Design review: a minibinder against a putative restriction endonuclease domain-containing protein

Target sequence: MSVLTQEGFEELARAGEHVDESLRLEFIDGKIGEKAVPGGDHGRIIEWLTRLCIQANTEWWLYPDQGLRVETYRKGNARPDGCLAPSGTFVGQGEWASADGVLMVVEVTSGDSDTGHRDRVEKPRAYAETGIPVYLLVDRTTCEVKVHSQPDGERYEMVATVPFGKTVTLPEPVGMELDTEPLKNWVR

Starting binder, 68 residues: GPEIVYALDLRLPDRMIRIAITEDNVAIVLSYDKNGEWLNMAVVDLDTGEIVDLDEPQERVANYKVPR

Co-folded model of the target and the binder:
Amino acid sequence: MSVLTQEGFEELARAGEHVDESLRLEFIDGKIGEKAVPGGDHGRIIEWLTRLCIQANTEWWLYPDQGLRVETYRKGNARPDGCLAPSGTFVGQGEWASADGVLMVVEVTSGDSDTGHRDRVEKPRAYAETGIPVYLLVDRTTCEVKVHSQPDGERYEMVATVPFGKTVTLPEPVGMELDTEPLKNWVR
Amino acid sequence: GPEIVYALDLRLPDRMIRIAITEDNVAIVLSYDKNGEWLNMAVVDLDTGEIVDLDEPQERVANYKVPR
């Protein structure tokens, strides 16, 4: 018997939350990983992005706690730090929702090597396979923002990297400019 | 008891989580504090989602060959 199924993982994750209410597991590329507990600077970044997104389009919300089924082929589960979608997209869905309708996912690095590798390497592939149009990575270790776009089913064909302090485009379907200067204040 | 076919330790700042999956598709999730003291446990059937309540966790752990 080989690898844990997506459905099996979802039951395991639910049991894990029973054991420890703060435990947040992901299942990417067939591997179980744990999400780091976010601190105040992490939350401030998500707050900041949420305000910018709703200002750009009042029909959008950046959902901070919505798990997604990802990886069309490998069948995994991600807990993005932010999930941009039209208001109401997740109504009636449980802990693990379809990624249909998702415009962008956001990951903010936590500084540990395992989570960092997942955000920089495994998740770009997972989100691209899922077909999520934009993946915004806020890397607090390198102090860079990476905007991944144009998923082709295996990878994002476009990656724009800027250091904190520069402006970067979040391309269609998001279609907004992001001034990253404030991120310099939230790197702890 | 049934053989463990997958095991993972998650080391967190103030505790450790151990996950083991048996050949019968049962998961065991264990929590220990930073001193190695047992905190909590759940056993879940991964096919049905049923969490089996273990009134005697040390007895249940002894019934599984949990890899190091």

The site on this putative restriction endonuclease domain-containing protein combined a helix carrying Glu11, Leu12, Ala15, His18 and Val19, a loop with Asp20, Ser22 and Leu23, and a strand with Ile32 and Glu34. The starting binder covered it with five strands and a loop, using mostly hydrophobic side chains, while binder Arg15 formed a salt bridge to target Asp20. All structures and outcomes here were computed, and none was tested in the laboratory.

1. The design with p.Leu12Tyr + p.Leu46Phe was inferior by the score to the start, which remained the working design. Binder Tyr12 hydrogen-bonded to target Glu34, where leucine had simply rested. In the binder's loop, Phe46 kept target Gly8 and reached Leu4 but gave up Glu11 and Leu12. Binder Ile21 and Ala27 also lost target Leu12. Poorer coverage of that leucine may have mattered, but the two changes were not separated.

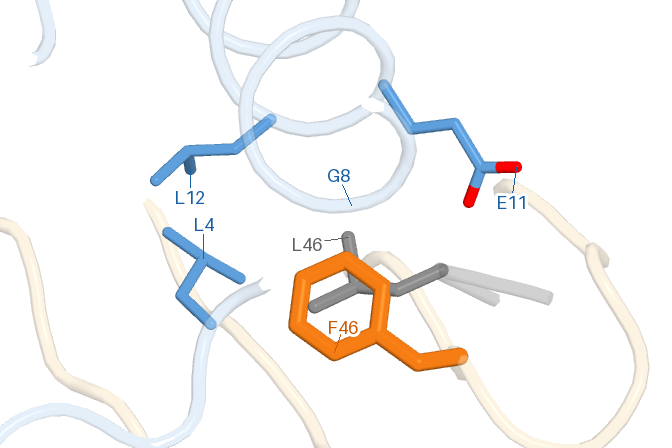
The p.Leu46Phe change, with the old side chain gray, the new one orange, and target Leu4, Gly8, Glu11 and Leu12 blue. These views use one predicted model apiece and draw its polar contacts as dashes; the description keeps to bonds found in a majority of the models.

2. Combining p.Leu8Val + p.Val29Ile gave a design superior by the score, and it became the working design. On the binder's third strand, Val29 had met only target Val19, whereas the larger isoleucine also reached Leu12, Ala15 and Gly16. On the first strand, Val8 retained little of leucine's contact with target Ile32, although binder Tyr6 and Ile19 made new contacts there. Fuller packing against the helix was a plausible cause, but the credit belonged to the pair.

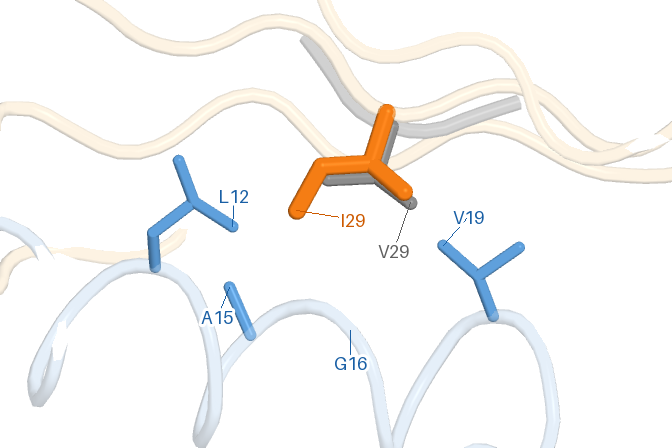
The p.Val29Ile change beside target Leu12, Ala15, Gly16 and Val19.

3. With p.Ser31Lys the design was superior by the score, and the change was carried forward. Serine on the binder's third strand had only grazed target Val19. Lysine lay against target Val19 and Asp20 and formed a salt bridge with the latter. Its long hydrocarbon stem and charged tip probably suited these neighbours, outweighing a lost backbone hydrogen bond from binder Gly49 to target Arg14.

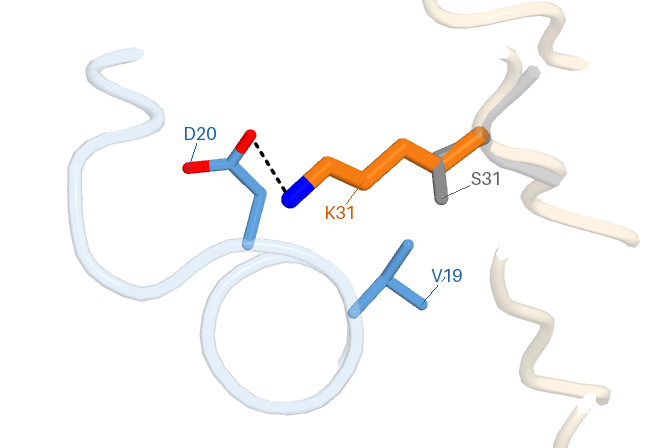
The p.Ser31Lys change with target Val19 and Asp20.

4. The change p.Leu46His proved inferior by the score and was dropped. In the working design, this loop leucine touched target Gly8 and Leu12. Histidine kept Gly8 and hydrogen-bonded to target Glu11 but left Leu12, as phenylalanine had. A polar bond seemed a poor exchange for that hydrophobic contact.

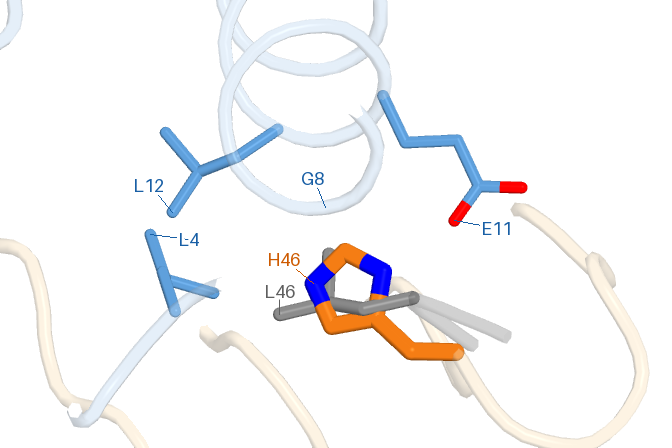
The p.Leu46His change among target Leu4, Gly8, Glu11 and Leu12.

5. The score was essentially unchanged by p.Asn40Ser, so asparagine stayed. Both residues, on the binder's fourth strand, hydrogen-bonded to the backbone of target Val19. Serine lost the additional packing against that valine, which was apparently dispensable.

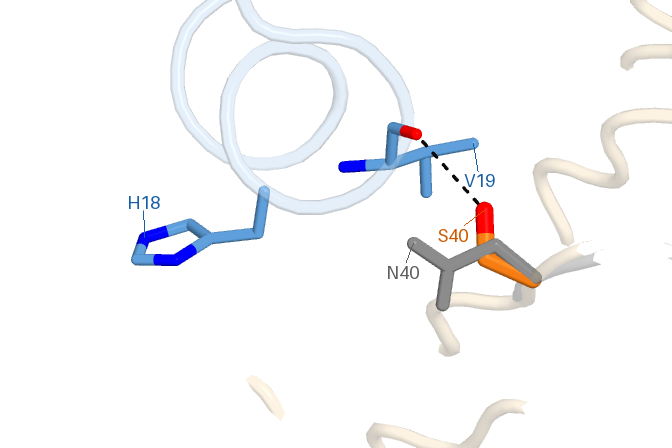
The p.Asn40Ser change near target His18 and Val19.

6. Introducing p.Gly49Arg made the design inferior by the score, and glycine was retained. On the binder's fifth strand, arginine settled against target Glu11, which glycine had scarcely reached, but formed no salt bridge despite the opposite charges. Binder Leu46 meanwhile lost target Leu12. That loss, or the removal of glycine's backbone freedom, could have explained the result.

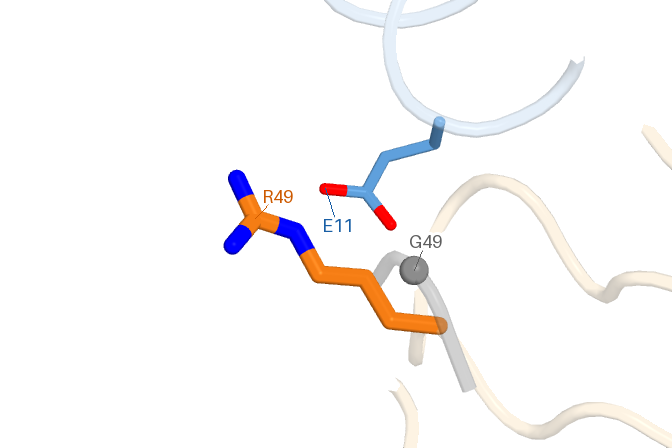
The p.Gly49Arg change beside target Glu11.

7. The p.Met41Gly design was superior by the score and took over as the working design. Neither residue at this fourth-strand position made more than glancing contact with target Val19. Elsewhere, binder Tyr6, Ile17 and Leu46 gained target Val3, Asp20 and Glu11, respectively, while some contacts with target Leu12 and Gly16 disappeared. The local contacts did not explain the improvement, which may have come from a shift in how the sheet sat.

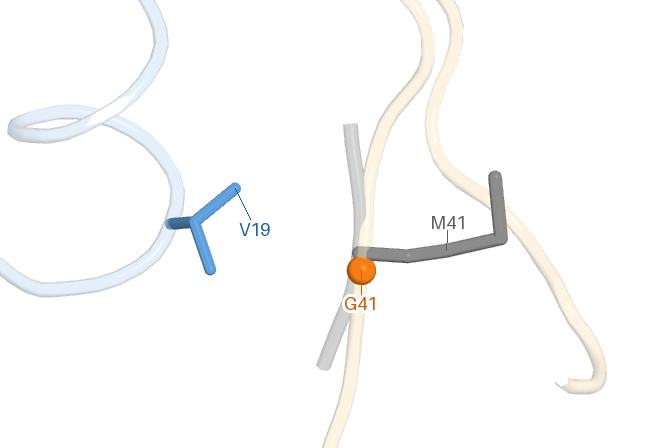
The p.Met41Gly change with target Val19.

8. Together, p.Arg15Tyr + p.Ile29Asn were far inferior by the score, and neither was kept. On the binder's second strand, Tyr15 hydrogen-bonded to target Asp20 and Ser22 but could not reproduce arginine's salt bridge. Binder Asn29 kept target Ala15 and lost Leu12 and Val19, leaving a polar amide on a hydrophobic patch. Either loss could have been costly, and their shares remained unknown.

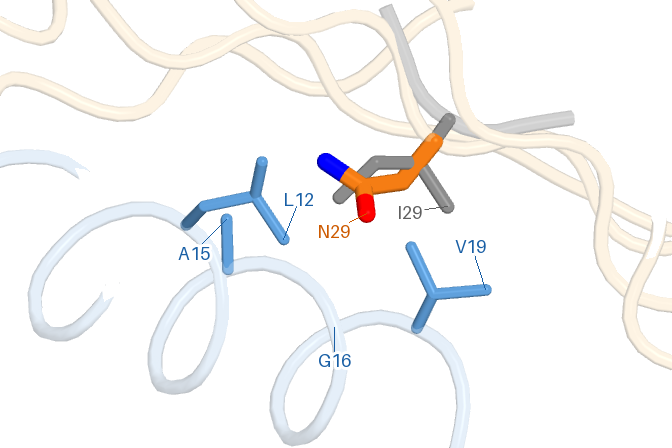
The p.Ile29Asn change facing target Leu12, Ala15, Gly16 and Val19.

9. A design carrying p.Tyr6Leu + p.Ile29Tyr scored about level with the working design and was set aside. Binder Leu6 kept target Val3 but lost both the packing and the backbone hydrogen bond at Ile32. Binder Tyr29 preserved isoleucine's contacts, added target Gly16, and hydrogen-bonded to the backbones of Leu12 and Gly16. A gain may have offset a loss, or both changes may have been neutral.

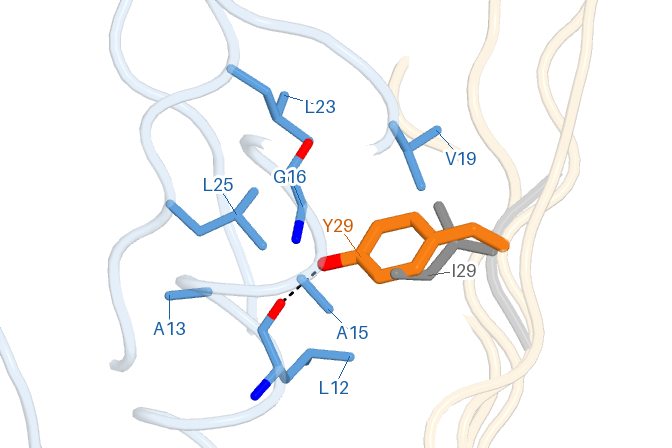
The p.Ile29Tyr change amid target Leu12, Ala15, Gly16, Val19, Leu23 and Leu25.

10. By the score, p.Gly41Phe was inferior, so binder Gly41 stayed. The ring hardly engaged target Val19, while binder Ile17 lost target Asp20, binder Leu46 lost target Glu11, and binder Asp53 lost its hydrogen bond to target His18. Since both methionine and phenylalanine trailed glycine, bulk here probably acted indirectly.

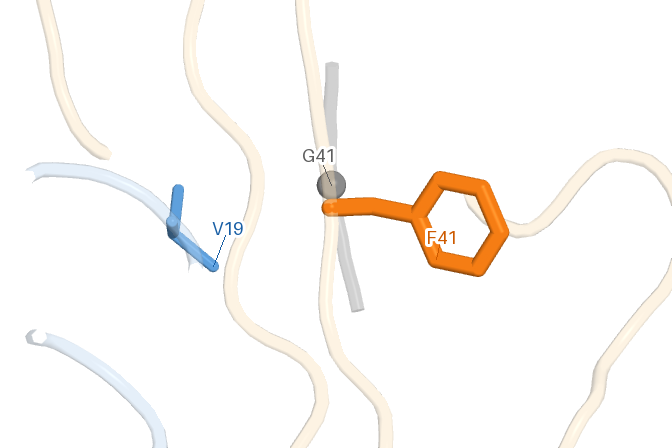
The p.Gly41Phe change near target Val19.

11. Little difference in score followed p.Ile51Tyr, which was not adopted. Isoleucine on the binder's fifth strand touched target Ala15 and His18. Tyrosine gave up Ala15 but added a hydrogen bond to His18, seemingly an even trade.

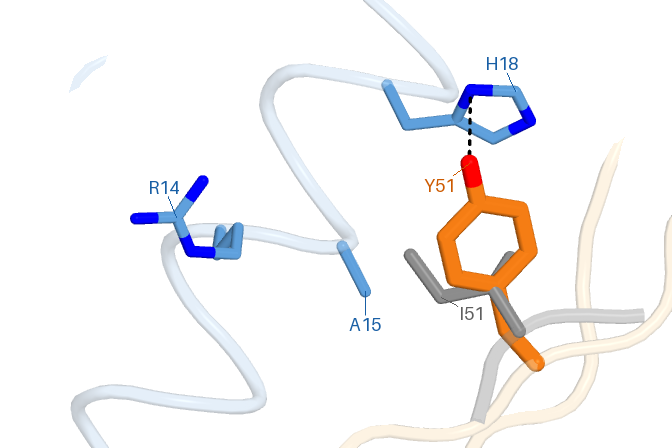
The p.Ile51Tyr change alongside target Arg14, Ala15 and His18.

12. The p.Tyr6Phe design was comparable by the score, leaving tyrosine in place. Phenylalanine on the binder's first strand still lay against target Ile32, but the backbone hydrogen bond and the contact with target Val3 were gone. Binder Leu10 also lost target Glu34. The hydroxyl therefore appeared to contribute little.

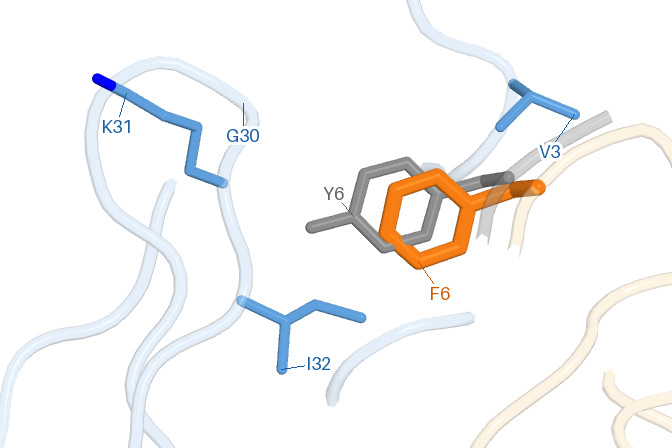
The p.Tyr6Phe change with target Val3, Gly30, Lys31 and Ile32.

13. Making p.Lys31Tyr left the design inferior by the score, and the binder kept its lysine. Tyrosine still covered target Val19 and Asp20, but a neutral hydrogen bond replaced the salt bridge. Binder Ile17 also lost target Asp20, and binder Leu10 lost target Glu34. With serine and tyrosine both behind lysine, positive charge was the likely advantage.

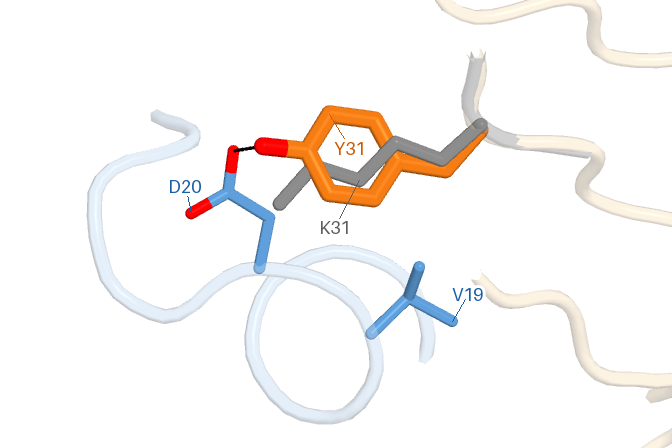
The p.Lys31Tyr change beside target Val19 and Asp20.

14. The score held roughly steady with p.Asp53Asn, and aspartate remained. Asparagine on the binder's fifth strand preserved the hydrogen bond to target His18 while losing the packing against it. A negative charge did not seem necessary there.

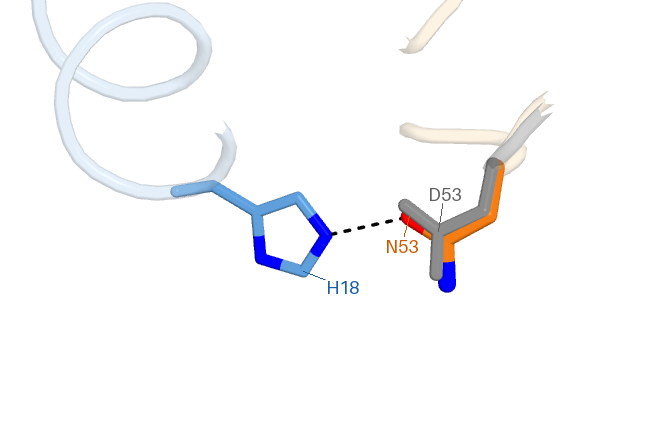
The p.Asp53Asn change next to target His18.

15. With p.Ile29Met, the score was on a par with that of the working design, which stood. Binder Met29 covered target Leu12, Ala15 and Val19 as isoleucine had, and added Gly16. The patch appeared to accept either a branched or a flexible hydrophobic side chain.

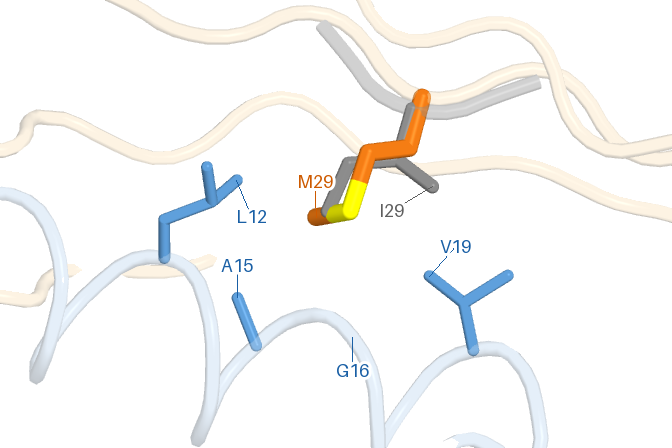
The p.Ile29Met change against target Leu12, Ala15, Gly16 and Val19.

16. The change p.Leu12Phe was neither superior nor inferior by the score and was not carried forward. On the binder's first strand, phenylalanine kept leucine's contact with target Glu34 and also reached Leu23. There was seemingly room for a ring, but no reward for it.

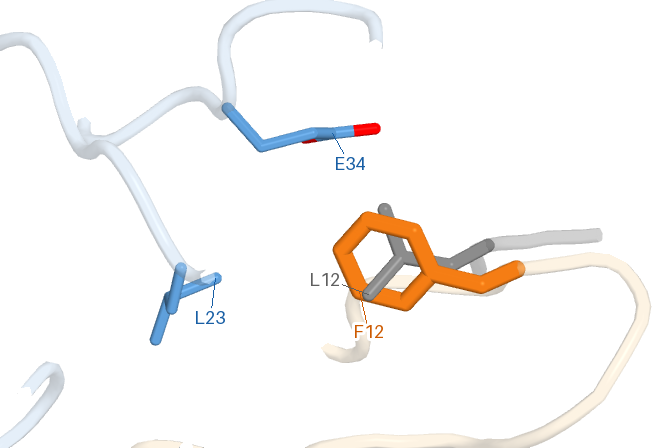
The binder's p.Leu12Phe change with target Leu23 and Glu34.

The best overall was design 7, which carried p.Leu8Val + p.Val29Ile + p.Ser31Lys + p.Met41Gly. It was far superior to the start by the score, and its interface was predicted with confidence.

Final binder sequence: GPEIVYAVDLRLPDRMIRIAITEDNVAIILKYDKNGEWLNGAVVDLDTGEIVDLDEPQERVANYKVPR

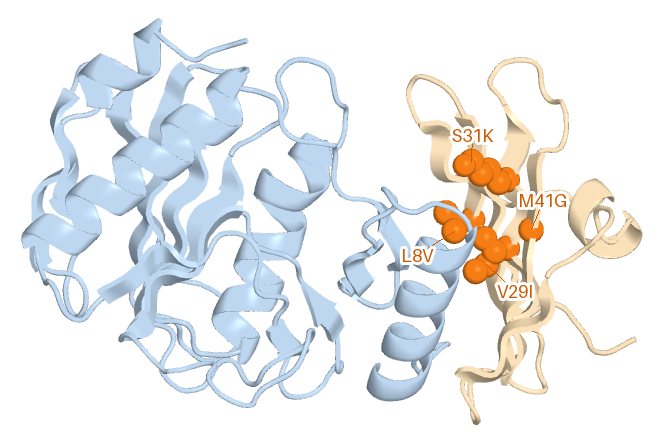
The whole final complex, with the target pale blue, the binder pale orange, and side chains that differ from the start shown as orange spheres.

The predictions favored hydrophobic coverage of the target helix together with positive charge beside target Asp20. At binder position 29, isoleucine or methionine spanned target Leu12, Ala15 and Val19, and tyrosine was tolerated in a paired change. Lysine was preferred at binder position 31, where it joined Arg15 in pairing with target Asp20. Leucine suited binder position 46, and glycine suited 41 and 49. Binder Ile17, Ile19, Ile21 and Val44 supplied further packing but were never varied.

The predictions were more permissive at binder positions 6, 12, 40, 51 and 53, where single replacements that kept a main contact made little difference. They disfavored bulk at binder position 41, arginine at 49, histidine at 46 and the uncharged residues tried at 31. Aromatic rings at binder positions 12 and 46 together also fared poorly. The combination most to avoid removed the binder's Arg15 salt bridge while putting a small polar residue at position 29.